# Side-chain swaps in a minibinder against a peptidase M15C domain-containing protein

The starting design is a 64-residue minibinder that rests its second helix and second strand against the target, a peptidase M15C domain-containing protein.

Target sequence, possibly one domain of the protein: MSLNREQAAFLQHVAELIRKAPEYGLLLTAGELYRTPEQQALHIKNGRSKTMNSRHLDRMAVDLNFFEIGPDHSLKLVYDGDGVRRLGAFWESLDPANRWGGNWSSFKDTPHFERGKSPGSPSAVA

Starting design: SKEEKRKVQAQLDEAMDAGDPSAAMRIMRDYVRRQIKGKPPGTYDFSLKDKNGNTISMRVTVEQ

The predicted pose of the binder on its target:
């Protein structure tokens, strides 16, 4: 599959993810999609990332913010929870290449959803 | 502590008013990391409110 076809598949899966979130009690807002190499280097400097090998540089990752809605219609911004874990599992069910950052044992990152590659791919900058 | 919590809540208010919940969650994670230093293993829940009644919450597990 070409890189452009993979990017298109990723974006279709993001649409499915957005539509699924209300079923798990979540309202989403977007964070970063594309990240430049300069921005990635800044993330490393600030301890937000450990590597230049980020799928955000390939337009194959998105960060999302998760809100739960309280009984008084107030918003609750959450980092984790049952709804968030269900959404991560749903993402990974859409394609074998899909990876949710909430499952990472090192540098856990629940907002992060990506279409991954094989670890250490020569085309990915580590 | 009380002064640190007040400062963090002001930062959360600013981030949420700017429509930047990513920044709000980063501020919250930094605050929580400082609060759990030296705590015994266990699961801890943290919750702060912004000036508009919205909640920012995080559950953290401290391991050995």
């Amino acid at each position: 599959m070409s890189l452009n076809r993979e990017q298109a598949a990723f974006l279709q899966h993001v649409a499915e993810l957005i539509r699924k979130a209300p079923e798990y009690g979540l309202l989403l807002t977007a964070g970063e999609l594309y990240r430049t190499p300069e921005q990635q280097a800044l993330h490393i400097k600030n301890g937000r990332s450990k590597t230049m090998n980020s799928r955000h540089l390939d337009r194959m990752a998105v960060d999302l913010n998760f809100f739960e809605i309280g009984p008084d219609h107030s918003l609750k911004l959450v980092y984790d929870g049952d709804g968030v874990r269900r959404l991560g599992a749903f993402w990974e069910s859409l394609d074998p290449a899909n990876r949710w950052g909430g499952n990472w044992s090192s540098f856990k990152d629940t907002p992060h959803f990506e279409r991954g590659k094989s670890p250490g791919s020569p085309s990915a900058v580590a | 502590s009380k002064e640190e919590k007040r400062k963090v809540q002001a930062q959360l208010d600013e981030a949420m008013d700017a429509g930047d919940p990513s920044a709000a969650m980063r501020i919250m994670r930094d605050y929580v990391r400082r609060q759990i230093k030296g705590k015994p293993p266990g699961t801890y829940d943290f919750s702060l409110k912004d000036k508009n009644g919205n909640t920012i919450s995080m559950r953290v597990t401290v391991e050995q």

All structures and binding outcomes here are computed, not measured.

The binder's strand pairs with a target strand through backbone hydrogen bonds, from Thr55 to target Leu75 and Leu77 and from Ser57 to target Leu77. Binder Asn54, Ile56 and Met58 lie against target Leu75, Leu77 and Tyr79, respectively. On the binder's helix, Pro21 and Met25 also meet target Leu77, Ser22 hydrogen-bonds to target Asn65, Arg26 lies beside target Arg48, and Arg29 leans on target Tyr79. Each design is built from, and compared with, the best so far, called the incumbent.

## 1. Pro21His + Ser22Asn + Asn54Tyr + Ser57Trp

Pro21His + Ser22Asn + Asn54Tyr + Ser57Trp has essentially no effect on predicted binding. Binder His21 adds a hydrogen bond to target Thr29, and Trp57 covers target Lys76 and Val78. However, Asn22 keeps only the backbone bond to target Asn65, and binder positions 54 and 55 lose their hydrogen bonds to target Leu75. Gains and losses may cancel, and none of the swaps is kept.

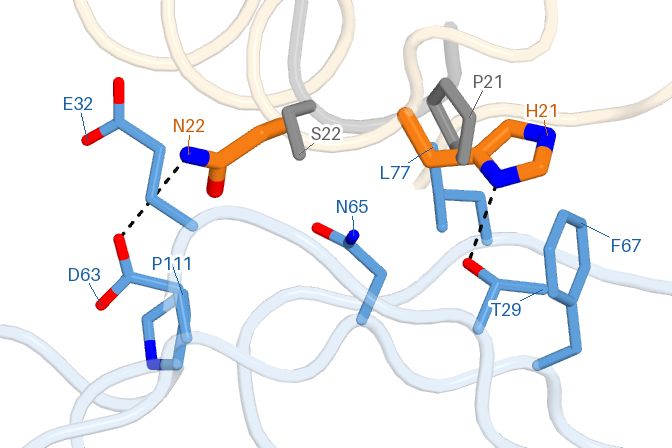
Pro21His + Ser22Asn, with old side chains in gray, new ones in orange, and target residues including Thr29, Asn65, Phe67 and Leu77 in blue. Dashes in these pictures mark polar contacts in a single prediction; the discussion ignores those that don't recur across predictions.

## 2. Gly53Ile

The Gly53Ile design has lower predicted affinity than the incumbent. Either residue only grazes target Ser74, so the contacts do not explain the loss. Glycine, which stays, may allow a backbone shape in the binder's strand that isoleucine resists.

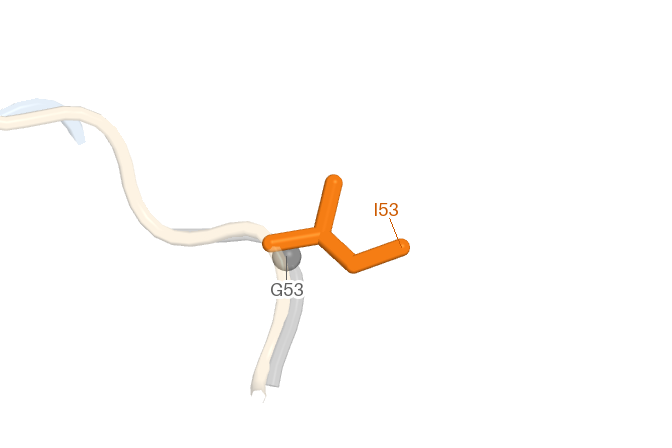
Gly53Ile, with no target residue near enough to be drawn.

## 3. Asn54Leu

In the Asn54Leu design, predicted recognition of the target is improved over the incumbent. Leucine still lies against target Leu75, although the hydrogen bonds from binder positions 54 and 55 to that residue's backbone disappear. A nonpolar partner for Leu75 may be worth more than those bonds. Tyrosine brought no evident gain here, but was not tried alone. Asn54Leu is carried forward.

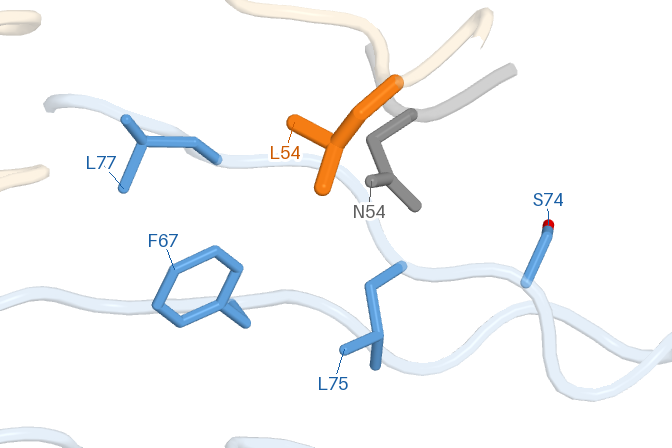
Asn54Leu beside target Phe67, Ser74, Leu75 and Leu77.

## 4. Ile56Arg

When Ile56Arg is introduced into the incumbent, predicted binding is greatly weakened. Binder Ile56 sits against target Leu77, whereas the arginine design cannot be placed reliably, leaving its contacts unknown. A long, charged side chain is plausibly a poor match for this hydrophobic spot, and the swap is dropped.

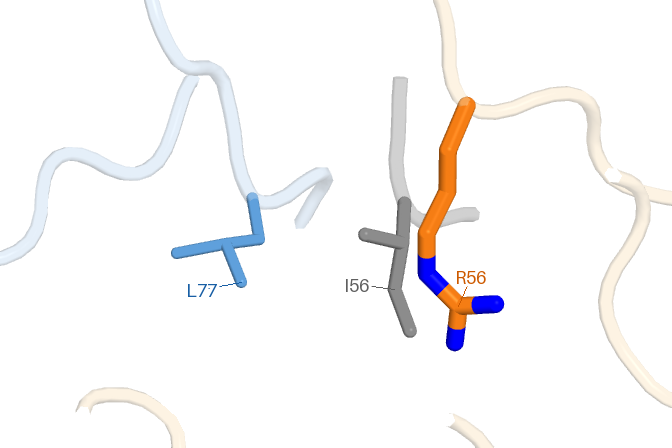
Ile56Arg beside target Leu77.

## 5. Ile56Pro

Set against the incumbent, the Ile56Pro design is expected to bind far more weakly. Proline hardly reaches target Leu77, binder Thr55 loses its backbone bond to Leu77 and its contact with target Lys76, and binder Met25 leaves target Val78. Lacking an amide hydrogen and restricting the backbone, proline probably distorts the paired strand. New contacts with target Phe67, Phe107 and Asp109 do not compensate, and Ile56 stays.

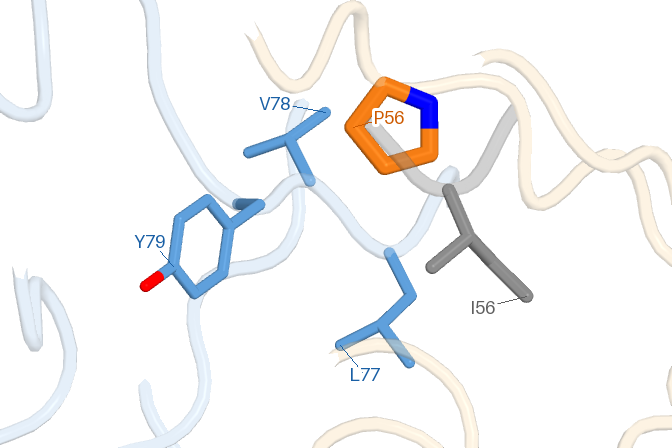
Ile56Pro with target Leu77, Val78 and Tyr79, the old binder superposed on the new pose.

## 6. Met25Arg

Met25Arg sharply weakens predicted binding. From the binder's helix, methionine spans target Leu77, Val78 and Tyr79. Arginine keeps only Tyr79 of these and reaches target Pro111, while binder Arg29 loses its own contact with Tyr79. The likely cost is replacing a well-fitted nonpolar group with a charge, and Met25 is retained.

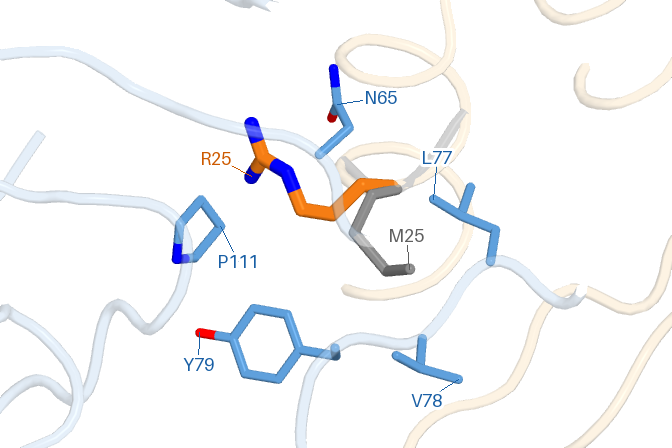
Met25Arg among target Asn65, Leu77, Val78, Tyr79 and Pro111.

## 7. Ile36Val

The Ile36Val design has a predicted affinity similar to the incumbent's. At this position, farther along the binder's second helix, neither residue makes lasting contact with the target, so removing a methyl group appears immaterial. The swap is not adopted.

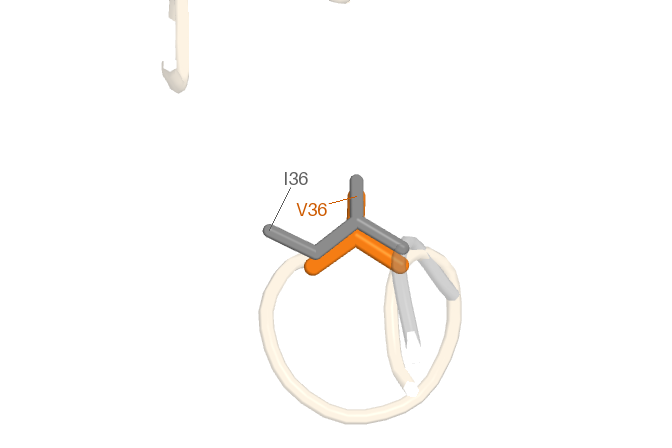
Ile36Val, with no target residue within drawing range.

## 8. Pro21Phe

In the Pro21Phe design, modelled recognition of the target about equals that of the incumbent. The ring keeps proline's contacts with target Asn65, Phe67 and Leu77 and adds target Thr29, while binder Leu54 shifts from target Leu75 to Phe67. The site seems to have room for an aromatic group without rewarding it, and Pro21 remains.

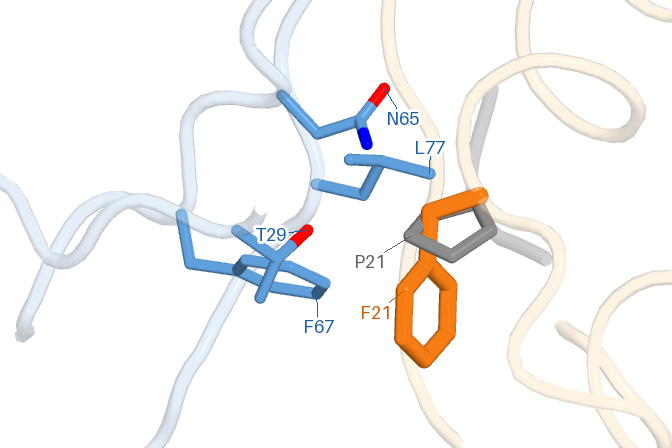
Pro21Phe with target Thr29, Asn65, Phe67 and Leu77.

## 9. Met16Ile

When Met16Ile is introduced, predicted binding is left essentially unchanged. From the binder's first helix, both nonpolar residues merely brush target Leu77, which suggests a peripheral role. Binder Leu54 gains contact with target Phe67 to no evident benefit, and the incumbent stands.

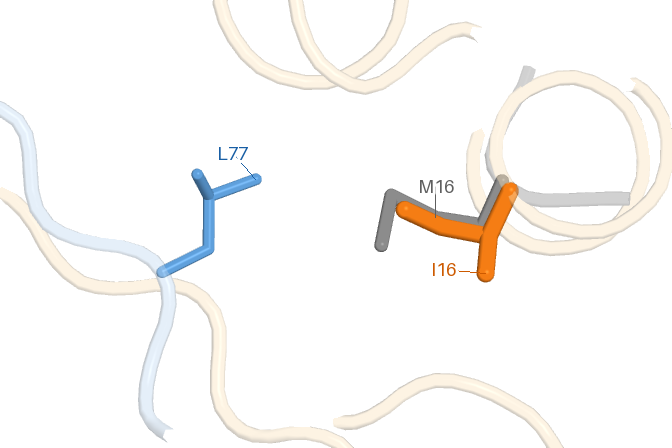
Met16Ile near target Leu77.

## 10. Ser57Leu

The Ser57Leu design and the incumbent are predicted to bind about equally. Both residues form backbone bonds with target Leu77 and Tyr79. Leucine adds contact with target Val78, and binder Leu54 again reaches target Phe67. Consistent with the earlier tryptophan, position 57 seems to work mainly through its backbone. Serine is kept.

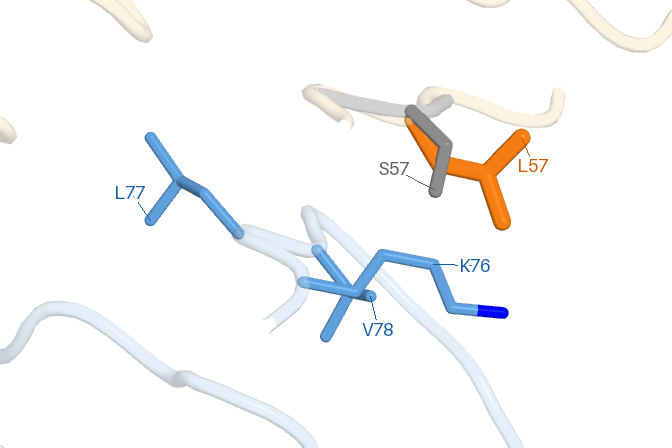
Ser57Leu alongside target Lys76, Leu77 and Val78.

## 11. Asp17Glu + Arg26Gln + Thr55Ala + Ile56Val

Asp17Glu + Arg26Gln + Thr55Ala + Ile56Val improves predicted binding. Binder Gln26 still rests on target Arg48 but no longer puts a positive charge beside it. Salt bridges appear from binder Asp30 to target Arg48 and from binder Arg29 to target Asp109. On the binder's strand, Ala55 and Val56 preserve the contacts with target Lys76 and Leu77, while position 17, in its first helix, has no stable contact before or after.

Relief of charge repulsion is a plausible explanation, but no swap is tested alone, so none can be credited. All four pass into the new incumbent.

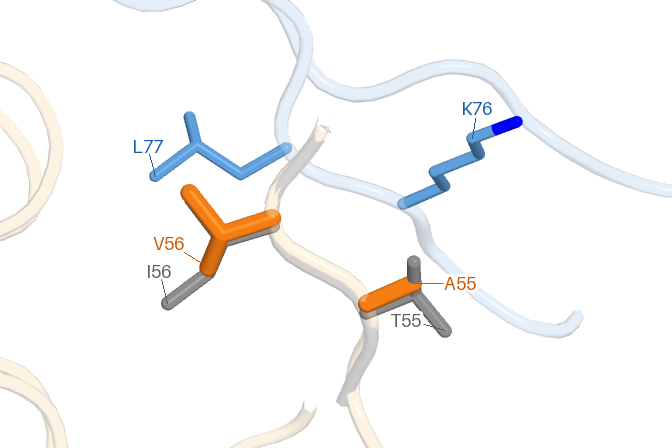
Thr55Ala + Ile56Val opposite target Lys76 and Leu77.

## 12. Ile36Val

Tried on the new incumbent, Ile36Val again gives similar predicted affinity. Neither side chain engages the target steadily, so the position appears as uninvolved as before, and isoleucine stays.

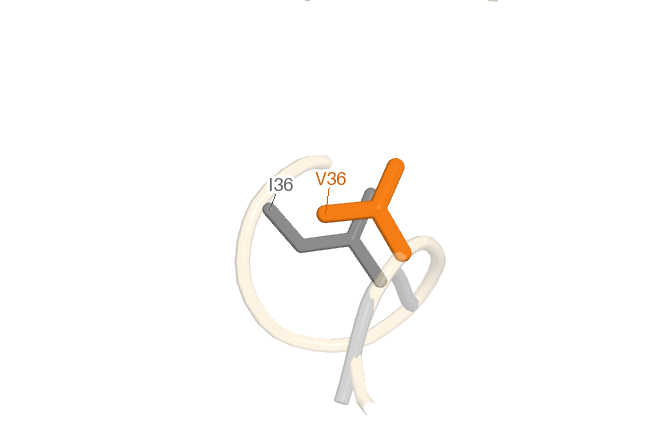
Ile36Val, with no target residue close enough to show.

## 13. Met25Phe

In the Met25Phe design, predicted recognition is far poorer than in the incumbent. Phenylalanine still touches target Leu77, Val78 and Tyr79, but binder Arg29 loses its contact with Tyr79 and its salt bridge to target Asp109. New contacts from binder Met16 to target Leu77 and from binder Gln26 to target Arg48 do not make up the difference. Since arginine also dislodged Arg29, the site probably needs methionine's slender shape as well as its nonpolar character. The swap is rejected.

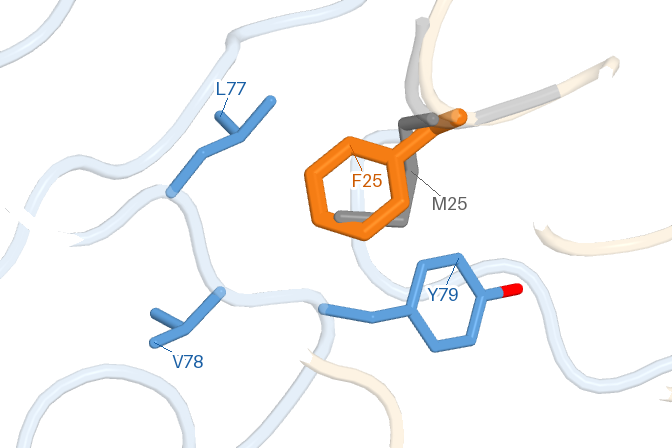
Met25Phe against target Leu77, Val78 and Tyr79.

## 14. Pro21Ile

When Pro21Ile enters the incumbent, computed binding is weakened. Isoleucine retains the contacts with target Asn65, Phe67 and Leu77, but binder Ser22 loses its backbone bond to Asn65, and binder Met25 and Leu54 slip off target Val78 and Leu75, respectively. Phenylalanine was tolerated, as was histidine in combination, so branching close to the backbone is a likelier cause than size. Proline is kept.

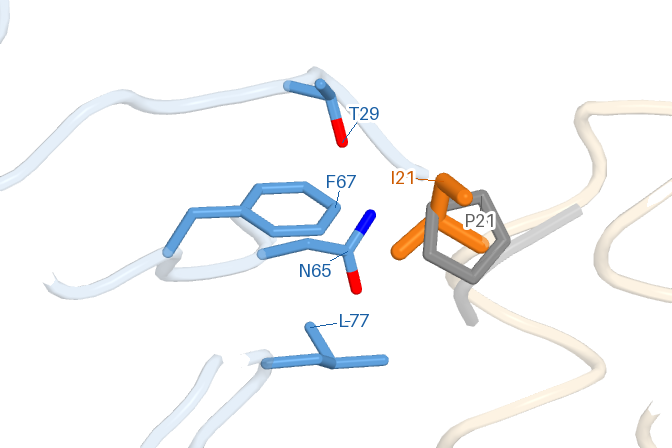
Pro21Ile with target Thr29, Asn65, Phe67 and Leu77.

## 15. Val60Pro

Compared with the incumbent, the Val60Pro design is predicted to bind more tightly. In the loop after the binder's second strand, valine has no lasting target contact and proline only skims target Asp80, which hardly explains the gain. Proline may stiffen the chain just beyond the paired segment. The swap is carried forward.

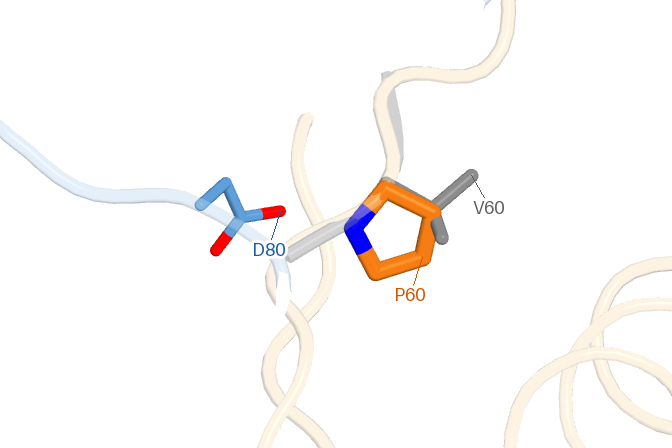
Val60Pro near target Asp80.

## 16. Gln26Thr

Gln26Thr has no appreciable effect on predicted binding. Glutamine lies against target Arg48, whereas the shorter threonine scarcely reaches it. Both are neutral, and their equivalence suggests that close packing here matters little. Gln26 remains in the binder.

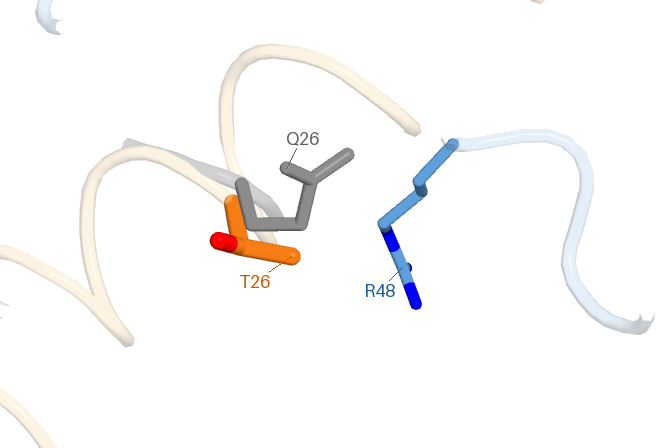
Gln26Thr beside target Arg48.

## 17. Ala24Val

The Ala24Val design has far lower predicted affinity than the incumbent. Alanine only grazes target Leu77, while valine presses against it. Binder Ser22 loses its backbone bond to target Asn65, Met25 its contact with target Val78, and Arg29 its bond to the backbone of target Lys108. The added bulk probably shifts the helix, and new contacts from binder Arg33 and Met58 to target Phe107 do not offset the losses. Alanine stays.

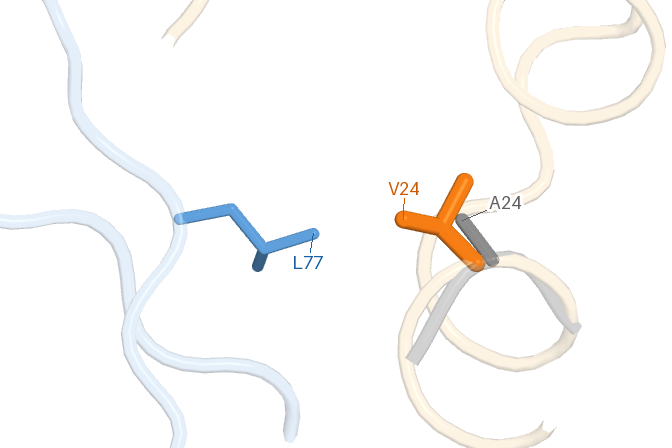
Ala24Val next to target Leu77.

## 18. Met58Phe

In the Met58Phe design, modelled recognition is much poorer than in the incumbent. The ring keeps methionine's contact with target Tyr79 and adds target Phe107 and Lys108, but binder Arg29 loses its hydrogen bonds to Tyr79 and the Lys108 backbone. A rigid ring on the strand may crowd out these polar interactions, and the swap is discarded.

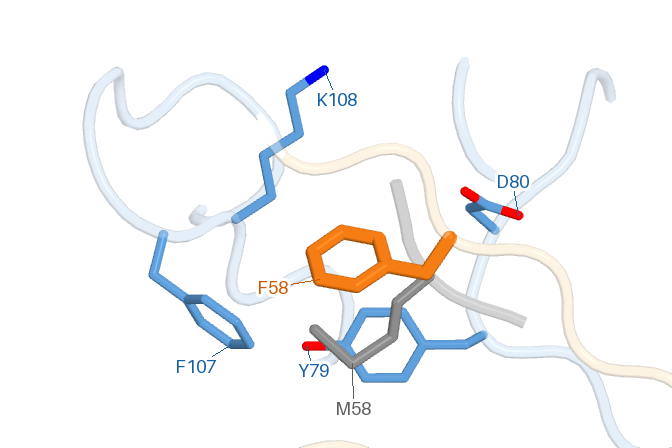
Met58Phe with target Tyr79, Asp80, Phe107 and Lys108, the old binder superposed on the new pose.

## The final design and what the target wants

The best design overall carries Asp17Glu + Arg26Gln + Asn54Leu + Thr55Ala + Ile56Val + Val60Pro. It is predicted to bind far better than the starting design, and its interface is modelled with confidence.

Final design: SKEEKRKVQAQLDEAMEAGDPSAAMQIMRDYVRRQIKGKPPGTYDFSLKDKNGLAVSMRPTVEQ

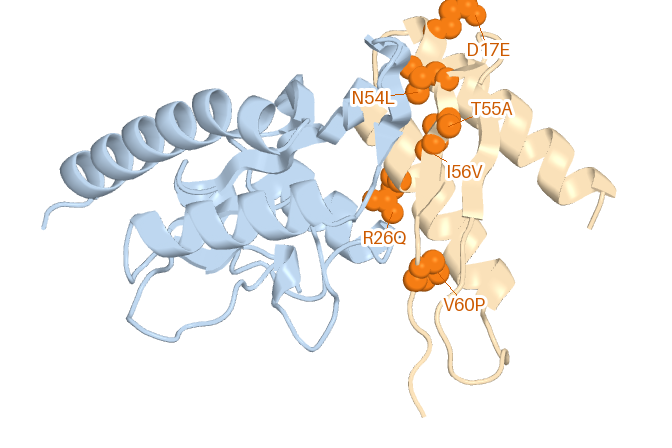
The final complex, with the target in pale blue, the binder in pale orange, and side chains that differ from the start as orange spheres.

The predictions favor a binder that pairs its backbone at positions 55 and 57 with target Leu77 and Tyr79, and covers that strand with nonpolar side chains of modest size. In the binder, this means leucine at 54, valine or isoleucine at 56, and flexible methionines at 25 and 58. Proline or phenylalanine suits position 21, a small alanine suits 24, and proline helps at 60, beyond the strand.

Around this core, the favored design has binder Ser22 bonded to target Asn65, binder Arg29 engaging target Tyr79, Lys108 and Asp109, and binder Asp30 paired with target Arg48, with a neutral residue at binder position 26.

The predictions disfavor arginine at binder positions 25 and 56, proline at 56, phenylalanine at 25 and 58, valine at 24, and isoleucine at 21 and 53. Extra contact does not by itself raise predicted affinity, and bulk that disturbs the polar bonds of binder Ser22 or Arg29 is best avoided.